The target is TrmJ, a tRNA (cytidine/uridine-2'-O-)-methyltransferase from Pseudomonadota. The site is a largely helical surface where hydrophobic side chains lie among lysines, arginines and neighbouring loops.

Target sequence: MTLDSVRVILVRPTHPGNIGAAARAMANMGLENLCLVEPRTFPSPEALARAAGAEWLLSTARVCETLDEAVAECGLVIGSSARHRTVRWPVLEPESAMALAYRASQKGNVALVFGQEASGLTNEELERCQVHVRIPVNPAFPSVNLAAAVIVLAYELKKAEAQCGGCDITLAATDSAEADAESFATAENVQRFFVHLETVLREIGFLKSPSEKLLRKVKRIFSRTPLLEDDINILRGVLSAVQGHKAQPRGKSRIR

Starting minibinder: MSKEEEEEANAAGIGMFLGALLAFIMAMENPVIQELNYELMAEIVDDADDQPGVSPPERRAYRRARRANRRAHRAFRRAQQ

Folding the sequences together gives this model.
């Protein structure tokens, strides 16, 4: 079941041949869940031709209108980026990122997100990704073909699976309480938390302007790490307490 | 509810929120992300304080949050090697 929870997402792919080649790369490494966000040309005979025996991946591929739709049920979203602007997020090498992806796939859905061939993921799209991975390349020739990027990460994921054939058993044996309680909050639940957050921050006068700059900075605190369901429960509880304190303005105690 | 009472209630809510936000940052496990978030927290407090219509009790809440964040950030850096 290990790889069924891993989803490859191609965002705004422009060349249908690259979609087919990516599907073939996925099949080579045992990945079966392809999602396309706003593909320029799909379905396409060129994609079918380049899939070369992996056409079934194209026929079962999910097509989404937005990245948010594509990741809604995923607890870990990993973005592939060639950018050197990494000071905003730590960037993992493929081996480390795919070891994390493999471990997370044992507890929930994992998304591996690849951007448009020419421009990669936008800043907004990267902010949807808690973890960023960069394939180390020759800086004199840094562009990596989309399908090549997919096979590099898919190979590292397959390698992580082989190395950790018994890793689930080992992790479970070391901490039974964690095995009972913890999974990553889905991207959809994180978005529900953000809606609640904005509402409360406006009610208490923290957000006074229609500008979204301040709210985006607050959300960024929470977007740089995968959040546990327990984290969301605690944070929503804090928001409710803040709402309750405001609703009882006659100096009512905070203890409740 | 008087204007002054509403301003104090808002400031109290702001203080509660910023305290929880700082606690979340302090509990983070990745020190690179934690450092970036202490810096972002400082930006958040400064941007909030710079908005038009911020009342005196709200400014006091931002001042307290700024001091708390600076203390936590310095303690964090001292604990790094």
């Amino acid at each position: 079941m290990t790889l069924d929870s891993v989803r490859v997402i191609l965002v705004r792919p422009t060349h249908p041949g690259n979609i087919g080649a990516a599907a073939r790369a996925m099949a080579n490494m045992g990945l079966e869940n392809l999602c396309l966000v706003e593909p320029r040309t799909f379905p396409s005979p060129e994609a079918l031709a380049r899939a070369a025996g992996a056409e079934w991946l194209l026929s079962t591929a999910r097509v989404c209108e937005t990245l948010d739709e594509a990741v809604a049920e995923c607890g870990l979203v990993i973005g592939s980026s060639a950018r050197h602007r990494t000071v905003r997020w730590p960037v993992l090498e493929p081996e480390s990122a795919m070891a994390l992806a493999y471990r997370a796939s044992q507890k929930g859905n994992v998304a591996l997100v690849f951007g448009q061939e020419a421009s990669g993921l936008t800043n907004e799209e990267l902010e949807r990704c808690q973890v960023h991975v960069r394939i180390p390349v020759n800086p004199a020739f840094p562009s990596v073909n989309l399908a090549a990027a997919v096979i590099v990460l898919a190979y590292e994921l397959k390698k992580a699976e082989a190395q950790c054939g018994g890793c689930d058993i080992t992790l479970a044996a070391t901490d039974s309480a964690e095995a009972d309680a913890e999974s990553f909050a889905t991207a959809e639940n994180v978005q529900r938390f953000f809606v609640h957050l904005e509402t409360v921050l406006r009610e208490i006068g923290f957000l006074k302007s229609p500008s979204e700059k301040l709210l985006r900075k607050v959300k960024r605190i929470f977007s740089r790490t995968p959040l546990l369901e327990d984290d969301i429960n605690i944070l929503r509880g804090v928001l409710s307490a803040v709402q309750g304190h405001k609703a009882q303005p006659r100096g009512k105690s905070r203890i409740r | 509810m008087s204007k002054e009472e509403e301003e104090e209630a808002n400031a109290a809510g702001i203080g509660m929120f910023l305290g929880a936000l700082l606690a979340f940052i302090m509990a983070m496990e990745n020190p690179v992300i934690q450092e970036l978030n202490y810096e972002l927290m400082a930006e958040i407090v400064d941007d909030a304080d710079d908005q038009p219509g911020v009342s005196p009790p709200e400014r006091r809440a931002y001042r307290r949050a700024r001091r708390a964040n600076r203390r936590a950030h310095r303690a964090f850096r001292r604990a790094q090697q």

Structures and effects on binding are all computed here, not measured, and may be mistaken. Below, residue numbers up to 81 are the binder's and higher ones the target's. Each mutant is made from the running best, initially the starting design, and its edits carry forward only if it ranks better.

## The N-terminus

What does M1W do at the tip of the chain? The ranking stays about the same. Methionine rests on target P249, and tryptophan also reaches K246, but this peripheral contact seems to count for little.

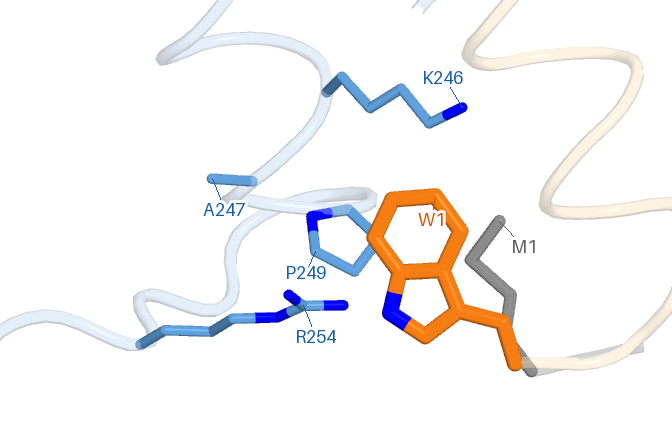
M1W, with the old side chain gray, the new one orange and target residues, including K246 and P249, blue. Throughout, dashed lines are the polar contacts of just the one model drawn; the discussion ignores those that don't recur across predictions.

## Arginine in helix 1

How does L21R fare? It ranks far worse. Leucine lies against target I221 and F222. Arginine still touches both and hydrogen-bonds to T225 and the I221 backbone, but the binder shifts, and its M16 leaves A241 and V242. The new bonds probably cannot repay placing a charge among hydrophobic residues.

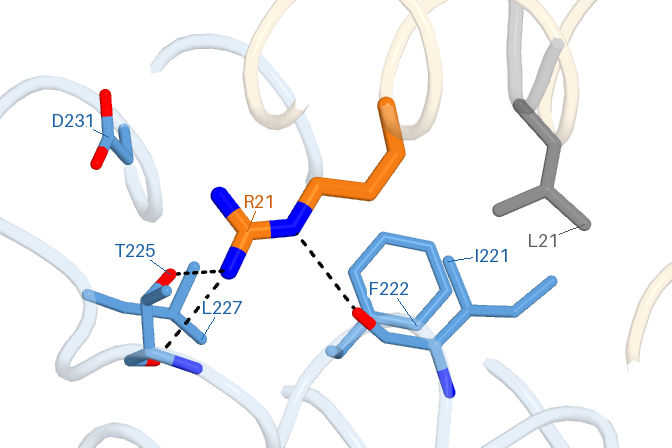
L21R near target I221, F222 and T225, with the old binder laid onto the new pose.

## Along helix 1

What follows from E6M, N10S and I25V together? Predicted binding hardly changes. The salt bridge and hydrogen bond to target K246 disappear, serine bonds to the I204 backbone, and valine takes over isoleucine's contact with I221.

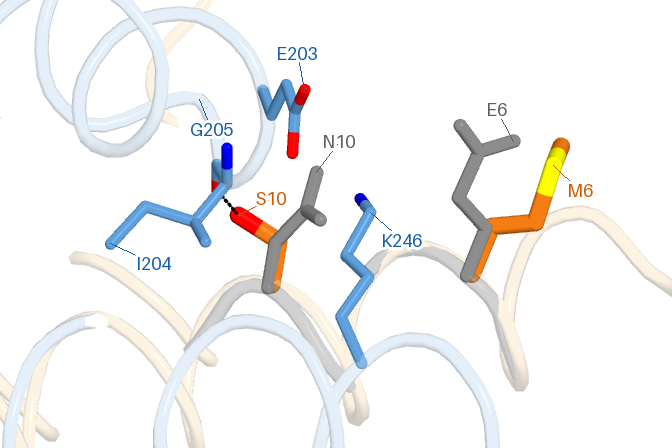
N10S and E6M beside target I204 and K246.

## A methyl group

Does A9G matter in helix 1? This mutant ranks about level. Alanine only grazes target H245, and glycine K246. Binder E6 loses its salt bridge to K246, which again looks dispensable.

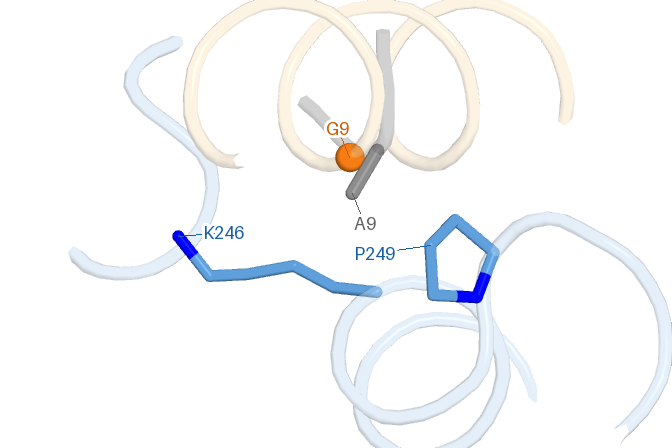
A9G with target K246 and P249.

## Aliphatic side chains

Where do N10V, V54I and E58L leave the design? About where it stands. Binder positions 10 and 58 give up polar bonds to target K246 and K208, while loop residue 54 still leans on K208. Water may compete for these lysines, making such bonds worth little.

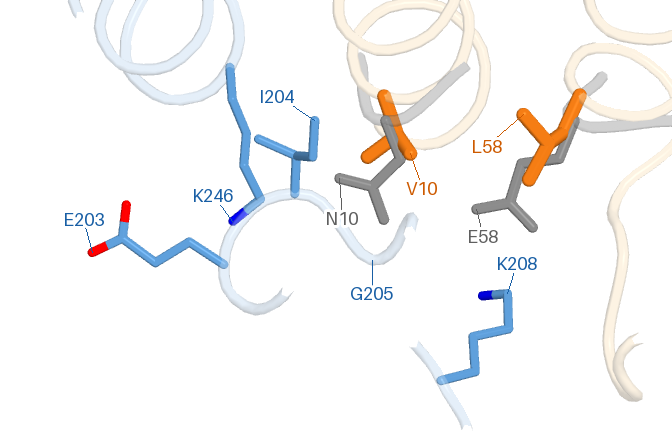
N10V and E58L near target I204, K208 and K246.

## Aromatic rings

What happens with I25W, N37F and A48W? Similar binding is expected. W25 extends beyond target I221 to F222 and T225, but F37 forfeits asparagine's hydrogen bonds, and W48 loses alanine's contact with F206. Binder F17 and F24 also change partners, so gains and losses may cancel.

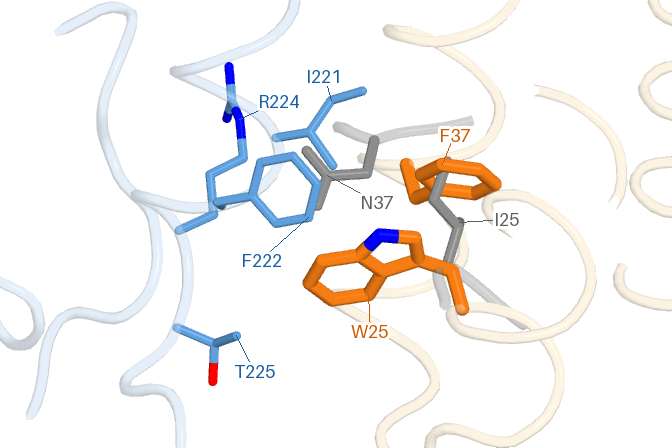
N37F and I25W with target I221, F222, R224 and T225.

## An edit in each helix

Do F24M, V32Q and E58Q move the ranking? Not appreciably. Methionine keeps target F222 and trades the ring's contacts with I221 and L227 for L235. Q32 loses a faint touch on P90, and Q58 holds K208 by a hydrogen bond instead of a salt bridge.

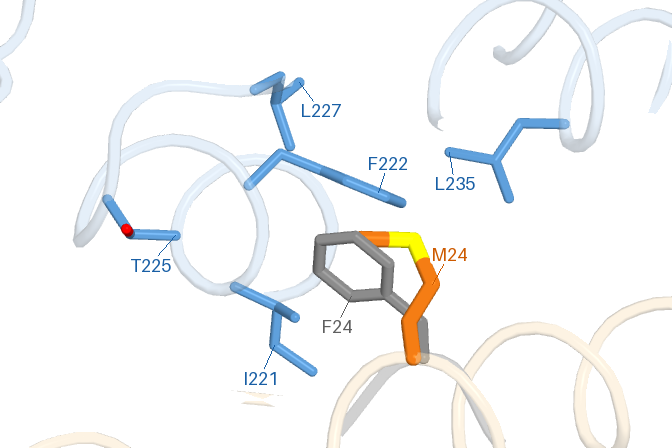
F24M among target I221, F222, L227 and L235.

## Glycines and an asparagine

What about G13V, N37K and G53M? The mutant is expected to be a far weaker binder, and it cannot be placed reliably. Valine may crowd target I204, V242 and H245, which G13 just brushes. Lysine puts a positive charge where N37 hydrogen-bonds to R224, and the loop loses a flexible glycine. No single edit can be blamed.

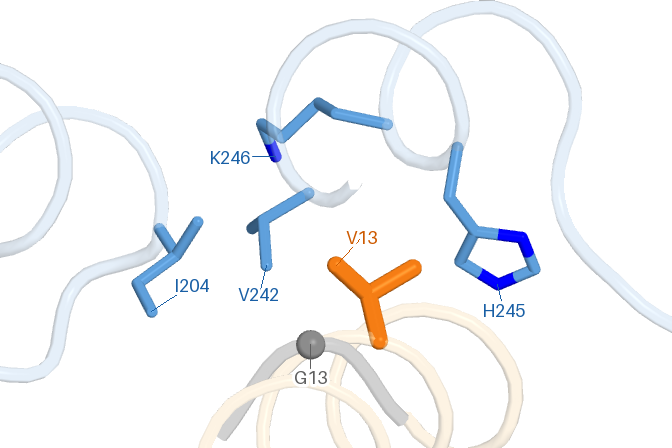
G13V facing target I204, V242 and H245.

## Redistributing rings

How does F24M do alongside D47Y and Y62F? The combination ranks far worse, with no dependable binding pose. D47Y removes the acid paired with target K217, and Y62F takes the hydroxyl from a ring lying on F206. Since F24M is tolerated earlier, the other edits or their combination are likelier causes.

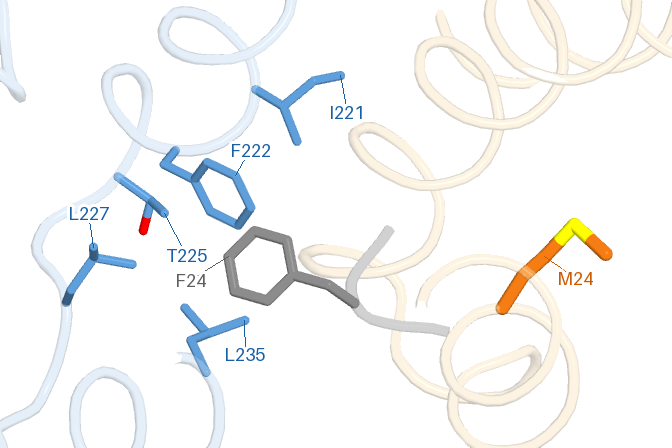
F24M near target F222 and L235, with the mutant laid onto the earlier design's pose.

## The loop proline

Is the design sensitive to P52V? Its rank is essentially unchanged. Proline and valine both merely skim target K208, so little of the interface is at stake.

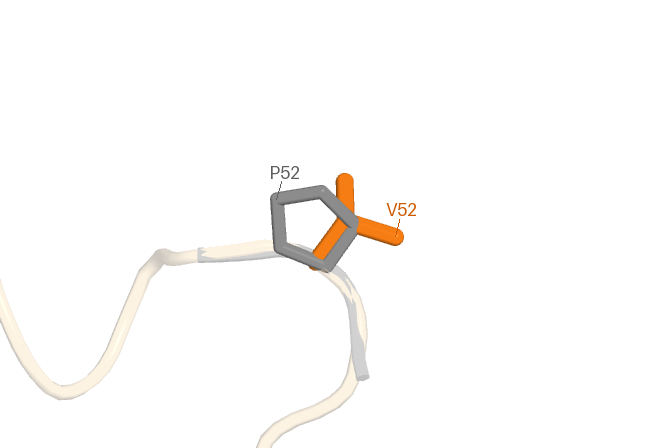
P52V, with no target residue near enough to draw.

## Hydrophobic exchanges

What comes of I14L, I33V and L36M? Expected binding holds steady. Position 14 stays on target I204 and F206, and position 33 on P90 and R224, while 36 moves from V87 and R88 to R224. Binder L18 slips off F206 without evident cost.

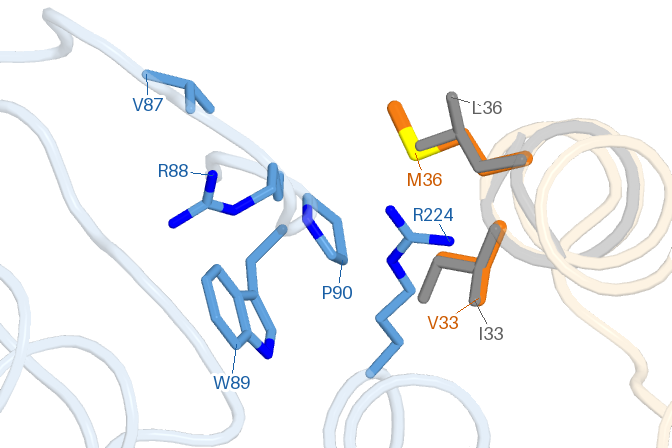
L36M and I33V beside target V87, R88, P90 and R224.

## Aspartates in helix 2

What is the effect of F24M, L36D and I44D? Much weaker binding is predicted, and the pose is uncertain. In the running best, L36 touches target V87 and R88, and I44 nestles among L214, K217, V218 and I221. Aspartate is plausibly costly to bury there despite the nearby positive charges, though neither acid is tested alone.

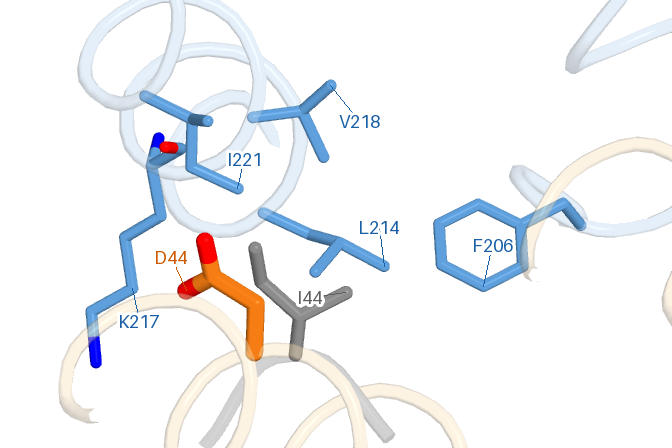
I44D among target L214, K217, V218 and I221.

## Proline in helix 2

How do N10Q, M16F and I44P compare? They rank far worse and yield no trustworthy pose. Proline removes the branched side chain at 44 and can disrupt the helix. Phenylalanine might also fit poorly where flexible M16 meets target A241, V242 and H245.

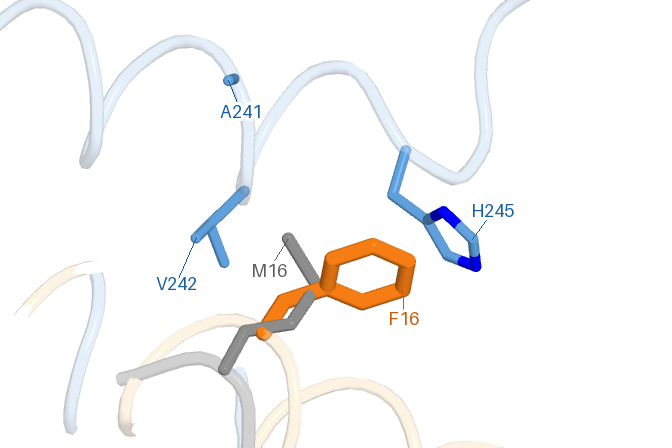
M16F beside target A241, V242 and H245.

## From helix 2 to helix 3

What do D47E, V54T and Y62G bring? Much the same ranking. Glutamate preserves the salt bridge to target K217 and also reaches K213 and L214. T54 eases away from K208, and G62 loses the ring's contact with F206, which binder I44 now touches.

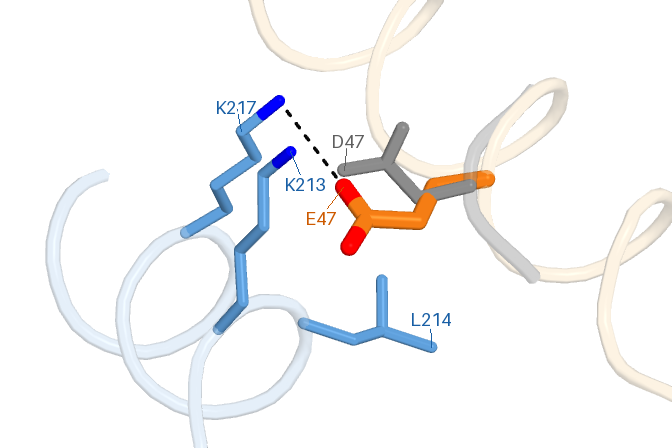
D47E with target K213, L214 and K217.

## The middle of helix 1

Where do F17R, L18M and L21N land? Far below the running best, with no reliable pose. The original residues cover target L197, L201, F206, V218, I221 and F222. Arginine and asparagine probably suit this oily surface poorly, in keeping with L21R.

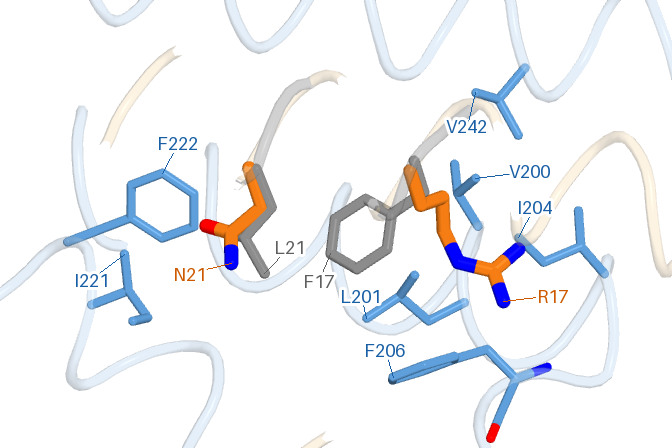
F17R and L21N near target L201, F206, I221 and F222, with the mutant laid onto the earlier design's pose.

## Changes in size

How does the design respond to G13A, F24L and L40Y? It ranks better, and this mutant becomes the running best. Alanine, which generally favours helices, settles against target I204 and K246 where glycine makes scant contact. Tyrosine trades leucine's K217 and I221 contacts for R88 and R224, and adds a hydrogen bond to R220. Its ring and hydroxyl plausibly suit arginines. L24 keeps F222 and gains L235 but loses I221 and L227. The edits arrive together, so none earns sole credit.

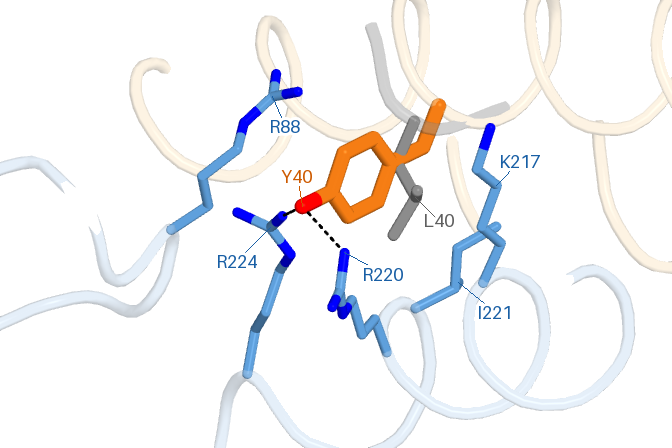
L40Y among target R88, R220 and R224.

## Position 24 alone

With A13 and Y40 in place, what does L24F do? The mutant is expected to be a stronger binder and takes over as the running best. Phenylalanine retains target F222 and L235 and recovers I221 and L227, apparently filling the patch more fully. The preceding gain therefore probably comes despite F24L.

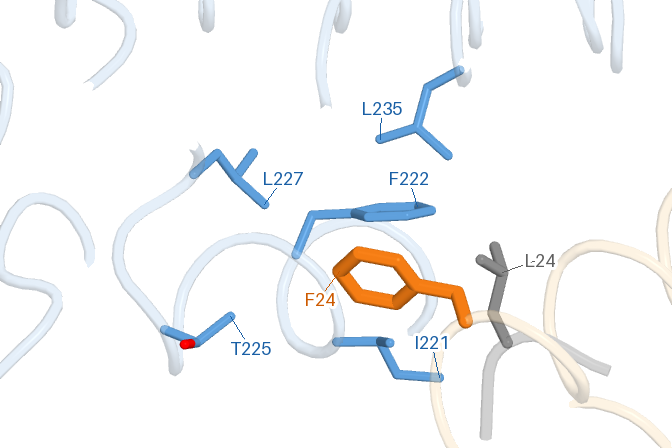
L24F against target I221, F222, L227 and L235.

## Around the rim

Do E8R, L36Q and G53Y make a difference? The rank scarcely moves, so the running best stands. Glutamine exchanges leucine's contact with target P90 for R88 and hydrogen-bonds to R224. Position 8 still has no lasting contact, and 53 only grazes K208.

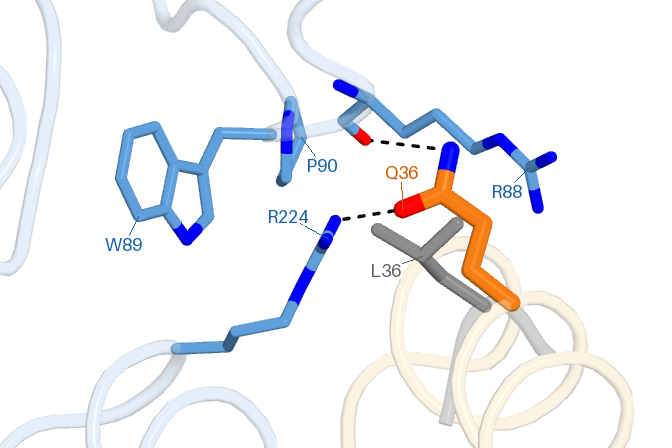
L36Q near target R88, P90 and R224.

## What the target wants

The best design overall differs from the start by G13A and L40Y, and it ranks far better.

Final sequence: MSKEEEEEANAAAIGMFLGALLAFIMAMENPVIQELNYEYMAEIVDDADDQPGVSPPERRAYRRARRANRRAHRAFRRAQQ

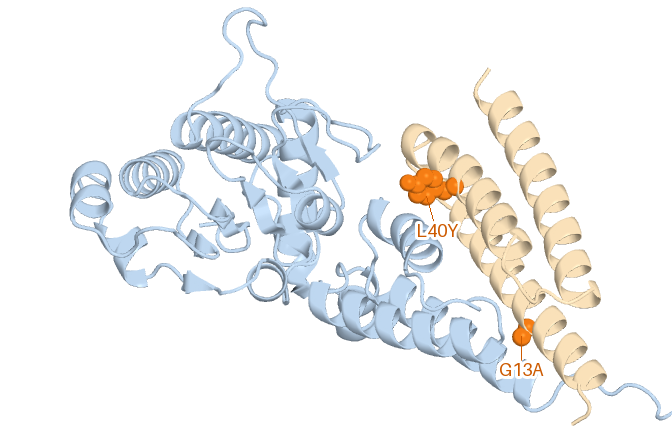
The final complex, with the target pale blue, the binder pale orange and the side chains changed by G13A and L40Y as orange spheres.

The predictions favor a hydrophobic binder face: F17 on target L197, L201 and F206, L21 on I221 and F222, and I44 among L214, V218 and I221, with I14 and M16 alongside. At 24, phenylalanine is preferred to leucine. Small A13 against I204 and aromatic Y40 hydrogen-bonding to R220 and R224 are favored as a pair, their separate shares unknown. An acid at 47 facing K217 seems worth keeping, though it is never tested alone.

Binder positions 1, 6, 9, 10, 52, 54 and 58 tolerate substitution, and extra contacts alone do not ensure a better rank. The clearest thing to avoid is arginine at 21. Combined edits also argue, less directly, against charged or polar residues at 17, 21 and 44, proline at 44, and valine at 13 together with lysine at 37.